The target is a bacterial TonB C-terminal domain-containing protein.

Target sequence: MRALNAMFCSFVALFGVLAHAAPADRLPEPRREPCIPFDIDADVAEGEMLSPEGLSYEEVKLALNGVIQTALYCGQPAGFAAVHLTFELTVGCDGVVSKIETFDDGGAPESYVSCVSNVVKKADFPAHDMEDGMPVTYPVNVAW

Starting nanobody, numbered sequentially along the chain: EVQLVESGGGLVQAGGSLRLSCVASGITIGGRRMAWYRQPPGNERDWVATIAGSAIYYADSVKGRFTVSRDNAKNTLYLQMNSLEPEDTATYYCWDNRREIWGQGTLVTVSS

Predicted complex (target, then binder):
Amino acid sequence: MRALNAMFCSFVALFGVLAHAAPADRLPEPRREPCIPFDIDADVAEGEMLSPEGLSYEEVKLALNGVIQTALYCGQPAGFAAVHLTFELTVGCDGVVSKIETFDDGGAPESYVSCVSNVVKKADFPAHDMEDGMPVTYPVNVAW
Amino acid sequence: EVQLVESGGGLVQAGGSLRLSCVASGITIGGRRMAWYRQPPGNERDWVATIAGSAIYYADSVKGRFTVSRDNAKNTLYLQMNSLEPEDTATYYCWDNRREIWGQGTLVTVSS
């Protein structure tokens, strides 16, 4: 059985549970880990190219699923039965999100998008070997 | 031809221990990103642990009970499983991230 390898295409996000964001002065410091060095001298199998590996699909899924429940604290924006957002993340090699952009806000209020963006930005990924960061596309679908 | 071959599974009572092995051929495992997964009967395959370089990451359900290691001289990845619970019953798979390949699996059954 193979894991899905379309990691950069989409993720299915949480539905319908609300909660409040923790106050900013009580948020823990982001966890940081040393980057995993890319070993340019590693042996590779016949037919392989030696390149950074990044994170597996399952690792990305677990990190994002671990925080998206907290986005329920952002509340339901008035006039929306559902919200569809798409973020582009850059996951630093130390496992910390170094950049987040919103490509599609689904017409949701900026305050809501900001709240969800701040939750997603705090996802705690494993360290990896892509020194310049790993791009991740993260679609979020929330319904109440 | 790249192959991963798991062994060491079997029947064990709750609270017991097992060590699984994954012998690689056709690649040198070195510092490659490799993982252990498990598939409980009738369920989807779940991530257990990842090793990449010297870093090791565990699923919350196994932290403190399972340990991953590798022996590069034997080209073998290990999963030491302690304090086993019936919920650990599954077929355990070794996986190599770069080749995106699985081993054949080894069955672990934990009886109460």

Every structure and every effect on binding described here is predicted by computation, not measured.

## Mutant 1: G26R and Y57R

In the binder, Gly26 of CDR1 grazes target Ala45, while Tyr57 of CDR2 rests against target Glu33 and Pro126 and hydrogen-bonds to the Ala127 backbone. If both become arginine, the predicted verdict for binding is severe impairment. No reliable complex emerges. Losing the aromatic ring may be responsible, but so may replacing a flexible glycine.

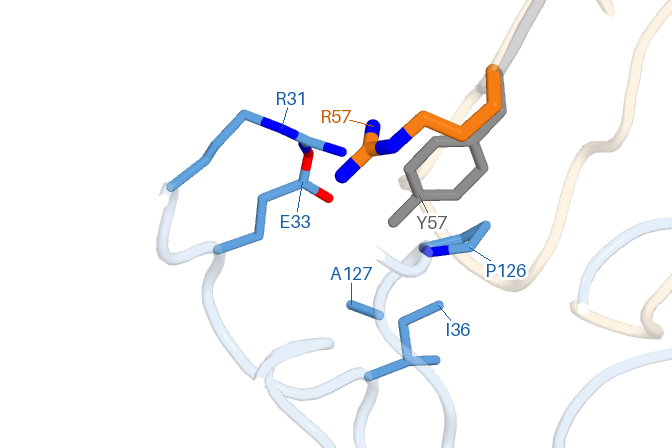
Y57R overlaid on the parent pose near target Glu33, Pro126 and Ala127, with the old side chain gray, the new one orange and target residues blue. Dashes in these pictures mark polar contacts in a single prediction; some don't hold up in repeat predictions, and the text doesn't count them.

## Mutant 2: W95V

Binder Trp95, at the base of CDR3, makes only marginal contact with target Ser56. W95V sends predicted binding far below that of the parent sequence, and the binder's placement becomes uncertain. So slight a contact does not explain this; the large indole may instead support the binder's own loops.

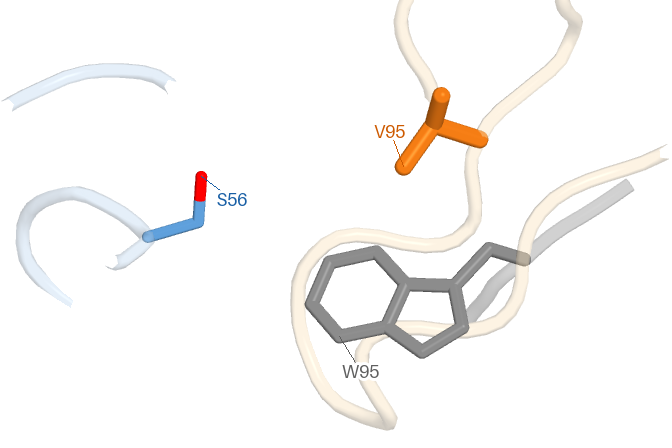
W95V beside target Ser56.

## Mutant 3: R99N

Binder Arg99, in CDR3, lies against target Glu48. When evaluated, R99N greatly helps predicted binding, and this mutant becomes the parent sequence.

Asn99 only brushes target Ala45 and Glu48, but contacts shift elsewhere. Binder Thr28 gains backbone and side-chain hydrogen bonds to target Asp43, and binder Arg32 exchanges its salt bridge with Glu48 for a hydrogen bond to the Asp43 backbone. Binder Thr50 loses its hydrogen bond to target Glu59, while binder Asp96 no longer sits near the like charge of Glu48. The shorter side chain probably lets CDR1 settle against Asp43, so the benefit appears indirect.

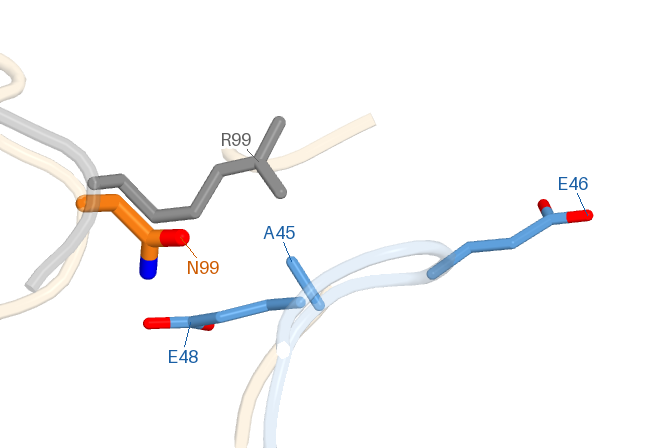
R99N near target Ala45, Glu46 and Glu48.

## Mutant 4: Y57K and R98K

Binder Tyr57 now also hydrogen-bonds to target Glu33. Binder Arg98, in CDR3, lies against target Val44 and Glu53, hydrogen-bonds to the Ser51 backbone and bonds to Glu53 through its own backbone. For the double lysine mutant, predicted affinity declines steeply, and no dependable pose is found. Lysine offers neither tyrosine's ring nor arginine's flat guanidinium group, and either loss could matter.

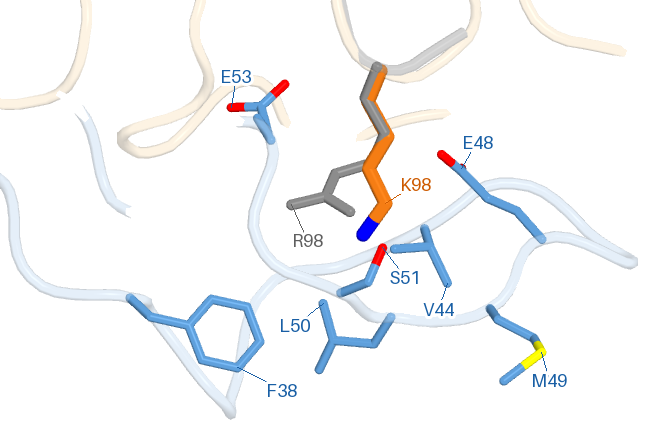
R98K overlaid on the parent pose near target Val44, Ser51 and Glu53.

## Mutant 5: G53P

Binder Gly53, in CDR2, lightly touches target Ile36. Once G53P is introduced, the modelled interaction weakens markedly, leaving no well-defined complex. Proline restricts the backbone and removes its amide hydrogen, so it may distort a turn that glycine accommodates.

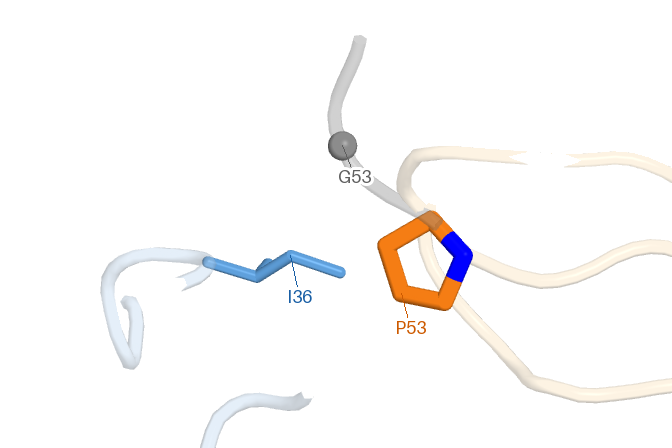
G53P beside target Ile36.

## Mutant 6: A52D and Y57H

Binder Ala52, also in CDR2, skims target Ile36, and Tyr57 holds its place against target Glu33, Pro126 and Ala127. With A52D and Y57H, the predicted verdict is a major impairment, without a trustworthy pose. Aspartate brings negative charge toward an acidic surface, and histidine lacks tyrosine's reach, but their effects cannot be separated.

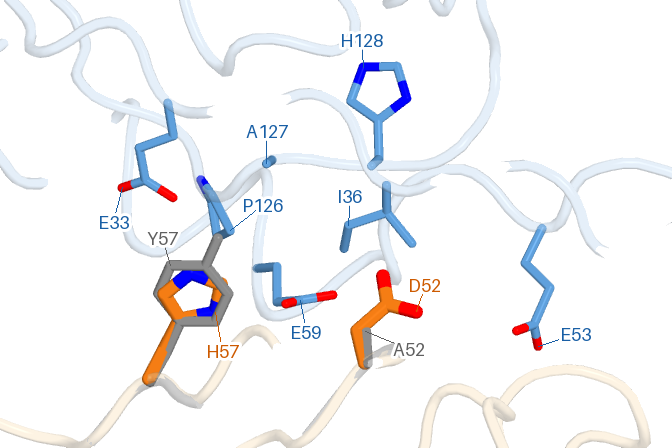
Y57H and A52D overlaid on the parent pose near target Glu33, Ile36, Pro126 and Ala127.

## Mutant 7: R33E

Binder Arg33, in CDR1, forms a salt bridge with target Glu59, hydrogen-bonds to the Ala127 backbone and bonds to Glu53 through its own backbone. R33E takes computed binding well below the parent's, and the docking becomes unreliable. Reversing the charge probably turns attraction to Glu59 into repulsion, and glutamate cannot donate a hydrogen bond to a backbone carbonyl.

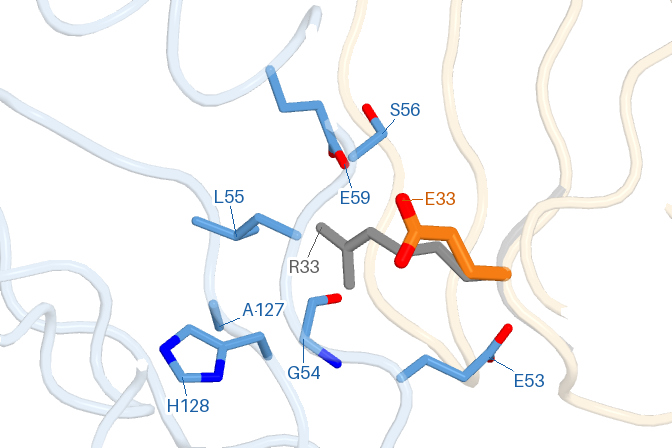
R33E overlaid on the parent pose near target Glu53, Glu59 and Ala127.

## Mutant 8: T28G and A55L

Binder Thr28 hydrogen-bonds to target Asp43 through backbone and side chain, while binder Ala55, in CDR2, has slight contact with target Ile36. Evaluated together, T28G and A55L badly hurt predicted binding. The complex cannot be placed with confidence. Glycine removes a hydroxyl and may loosen CDR1, whereas leucine may crowd CDR2; either could account for the result.

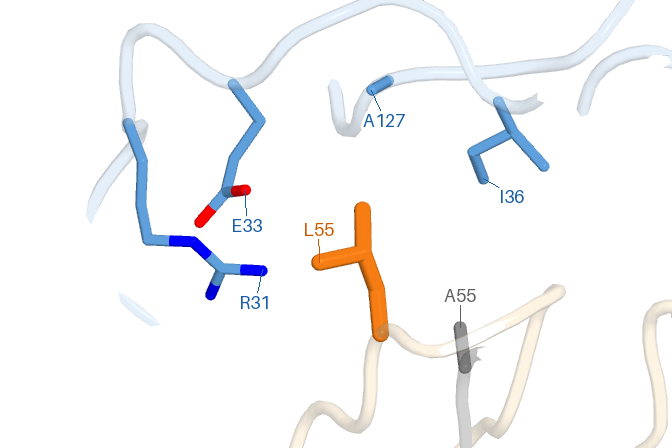
A55L near target Glu33, Ile36 and Ala127.

## Mutant 9: Y57R and R98N

Binder Tyr57 and Arg98 engage separate target patches, one around Pro126 and the other around Ser51 and Glu53. For the mutant carrying Y57R and R98N, expected affinity falls sharply, and no credible pose remains. Arginine might pair with target Glu33, but any such attraction seems insufficient to offset losing the ring and shortening residue 98 together.

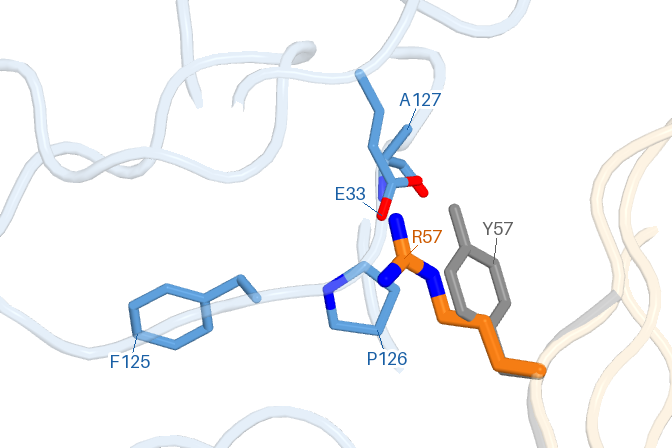
Y57R overlaid on the parent pose near target Glu33, Pro126 and Ala127.

## Mutant 10: R98S

This substitution changes only binder Arg98, which contacts target Val44, Ser51 and Glu53. Once R98S is introduced, the predicted interaction becomes much weaker and its geometry uncertain. Changing this position is therefore damaging by itself. Serine is probably too short to reach the Ser51 backbone, and it offers no positive charge to the nearby glutamates.

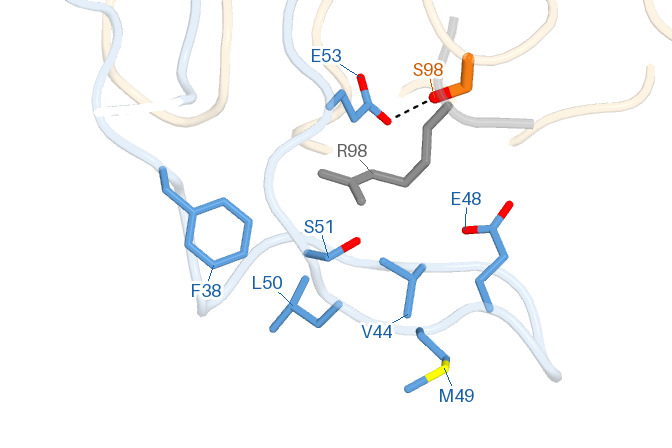
R98S near target Val44, Glu48, Ser51 and Glu53.

## Mutant 11: A52L and A55F

Binder Ala52 and Ala55 both sit at the edge of target Ile36. If A52L and A55F are introduced, the model's verdict is strong impairment of binding, with no convincing complex. Larger hydrophobic groups could in principle cover an isoleucine, but one or both may not fit here.

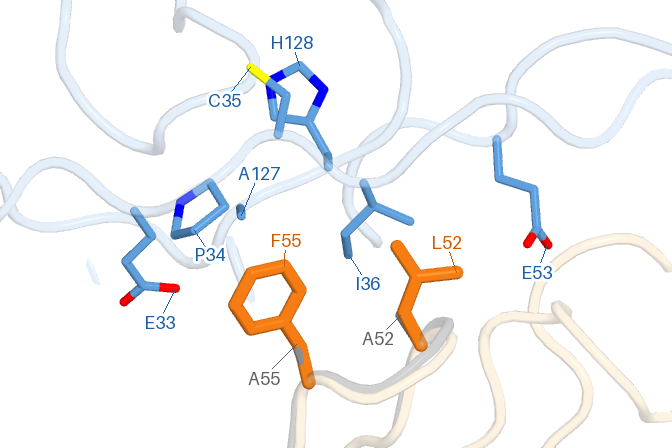
A52L and A55F overlaid on the parent pose near target Pro34, Cys35 and Ile36.

## Mutant 12: T28N

Binder Thr28 engages target Asp43 through its hydroxyl and its backbone. T28N leaves predicted binding far lower than in the parent sequence, and the pose is unresolved. Asparagine can also donate hydrogen bonds, so polarity alone seems insufficient; its shape or backbone preferences may hold the loop differently.

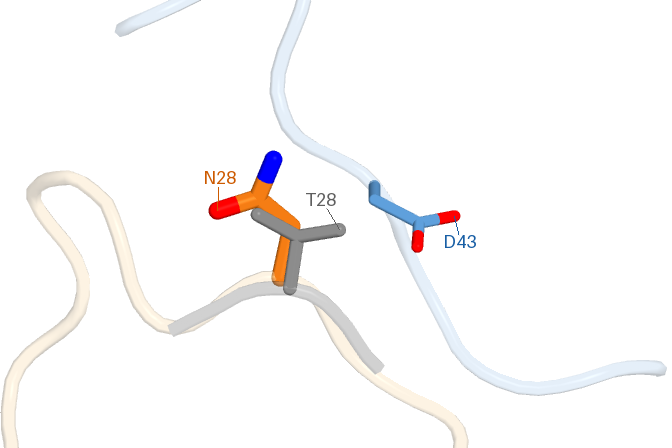
T28N overlaid on the parent pose beside target Asp43.

## Mutant 13: T28R and G31S

In CDR1, binder Thr28 bonds to target Asp43, while binder Gly31 has no consistent target contact. Evaluated as a pair, T28R and G31S help predicted binding, and both join R99N in the parent sequence.

Arg28 keeps the backbone hydrogen bond to Asp43 and lies against that residue, although the side-chain hydrogen bond is gone. Ser31 adds a hydrogen bond to target Asp39. A positive charge and a new hydroxyl both plausibly suit this acidic loop, but neither substitution can be credited alone.

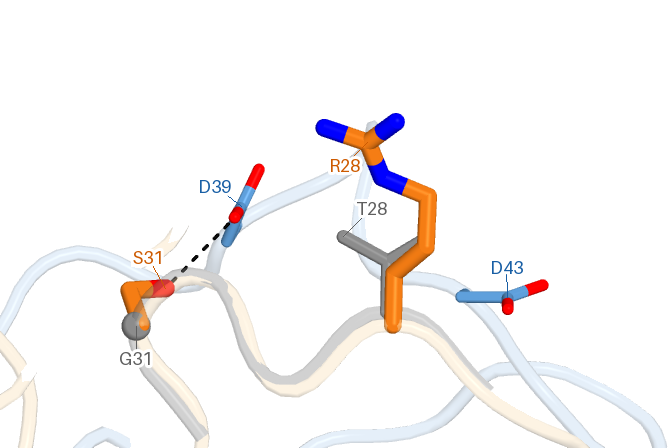
T28R and G31S near target Asp39 and Asp43.

## Mutant 14: R98G

Binder Arg98 now rests against target Glu48 and Glu53, retaining its hydrogen bonds to Ser51 and Glu53. For the R98G mutant, computed affinity drops substantially, with no reliable binding mode. Glycine could still make the backbone bond to Glu53, which suggests that the arginine side chain is needed to hold CDR3 in place.

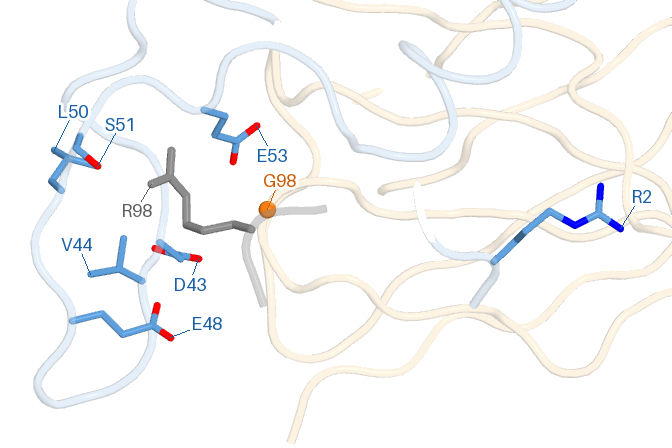
R98G near target Glu48, Ser51 and Glu53.

## Mutant 15: Y57N

Binder Tyr57 still lies against target Glu33 and Pro126, hydrogen-bonding to Glu33 and the Ala127 backbone. Once Y57N is introduced, the modelled interaction weakens greatly, and the binder has no settled position. This single substitution shows that the position matters independently. Consistent with the arginine, lysine and histidine mutants, the site seems to need tyrosine's combination of a broad ring and a distant hydroxyl.

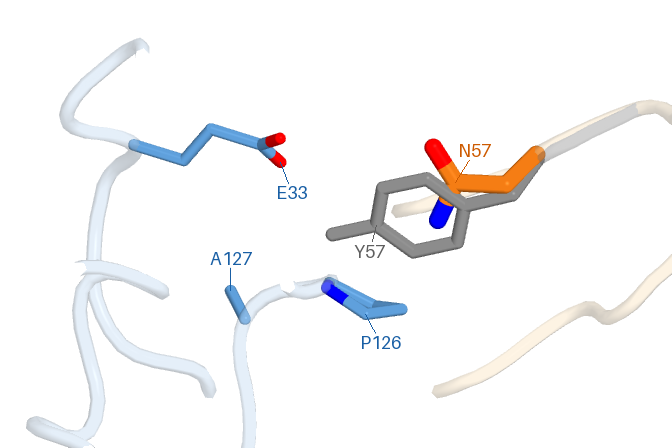
Y57N overlaid on the parent pose near target Glu33, Pro126 and Ala127.

## Mutant 16: R98Y

Binder Arg98 reaches the target Ser51 backbone while contacting Glu48 and Glu53. With R98Y, the predicted verdict is a pronounced impairment, and no dependable complex results. Bulk evidently does not replace arginine. Taken with the other replacements here, this suggests a need for the reach, charge and hydrogen-bond donors that arginine provides together.

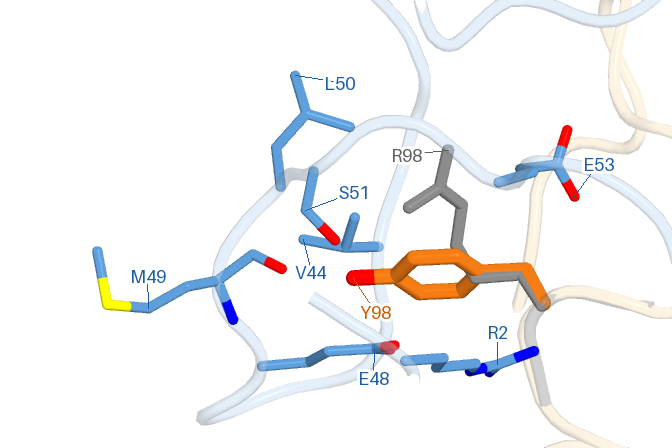
R98Y near target Glu48, Ser51 and Glu53.

## Mutant 17: R28N

Binder Arg28 lies against target Asp43 and bonds to it through the backbone. R28N puts predicted binding far below that of the parent sequence. A pose persists, with Asn28 touching Asp43 and hydrogen-bonding through its side chain, but the backbone bond is lost and binder Asp96 approaches the like charge of target Glu53. Since threonine and arginine both support that backbone bond, and asparagine fares poorly in both backgrounds, loop geometry may matter more than a side-chain bond.

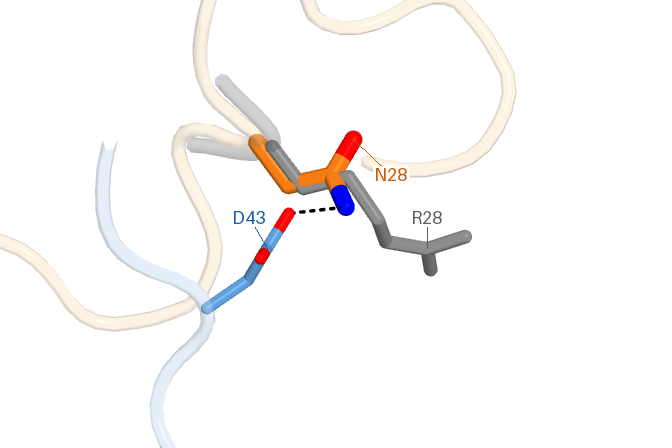
R28N beside target Asp43.

## What the predictions favor

The best design is mutant 13, carrying T28R, G31S and R99N. Its predicted binding is far better than that of the starting nanobody, although confidence in the modelled interface is moderate.

Final sequence: EVQLVESGGGLVQAGGSLRLSCVASGIRIGSRRMAWYRQPPGNERDWVATIAGSAIYYADSVKGRFTVSRDNAKNTLYLQMNSLEPEDTATYYCWDNRNEIWGQGTLVTVSS

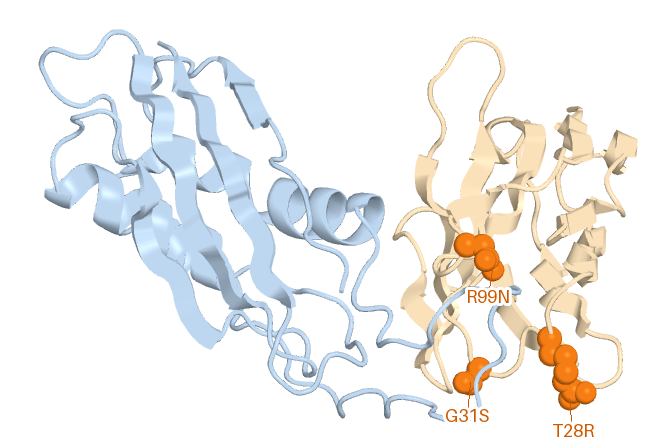
The final complex, with the target pale blue, the binder pale orange and side chains that differ from the start as orange spheres.

On this acidic target, the predictions favor precisely placed arginines and hydrogen-bond donors. The clearest requirements in the binder are Arg33 for target Glu59 and the Ala127 backbone, Arg98 for Glu48, Ser51 and Glu53, and Tyr57 for Glu33, Pro126 and Ala127. Binder Arg28, Ser31 and Arg32 engage the target loop bearing Asp39 and Asp43, where the backbone bond from position 28 appears worth preserving. Binder Tyr37, Trp47 and Asn97 rest against target Glu58, Leu62 and Ser56, respectively, but remain untested.

Positive charge is not favored everywhere, since binder position 99 does much better with asparagine than arginine. The predictions argue against replacing Tyr57 or Arg98, and against glutamate at binder position 33, asparagine at 28, proline at 53 and valine in place of Trp95. Larger side chains at binder positions 52 and 55 also appear unfavorable, although that evidence comes only from paired substitutions.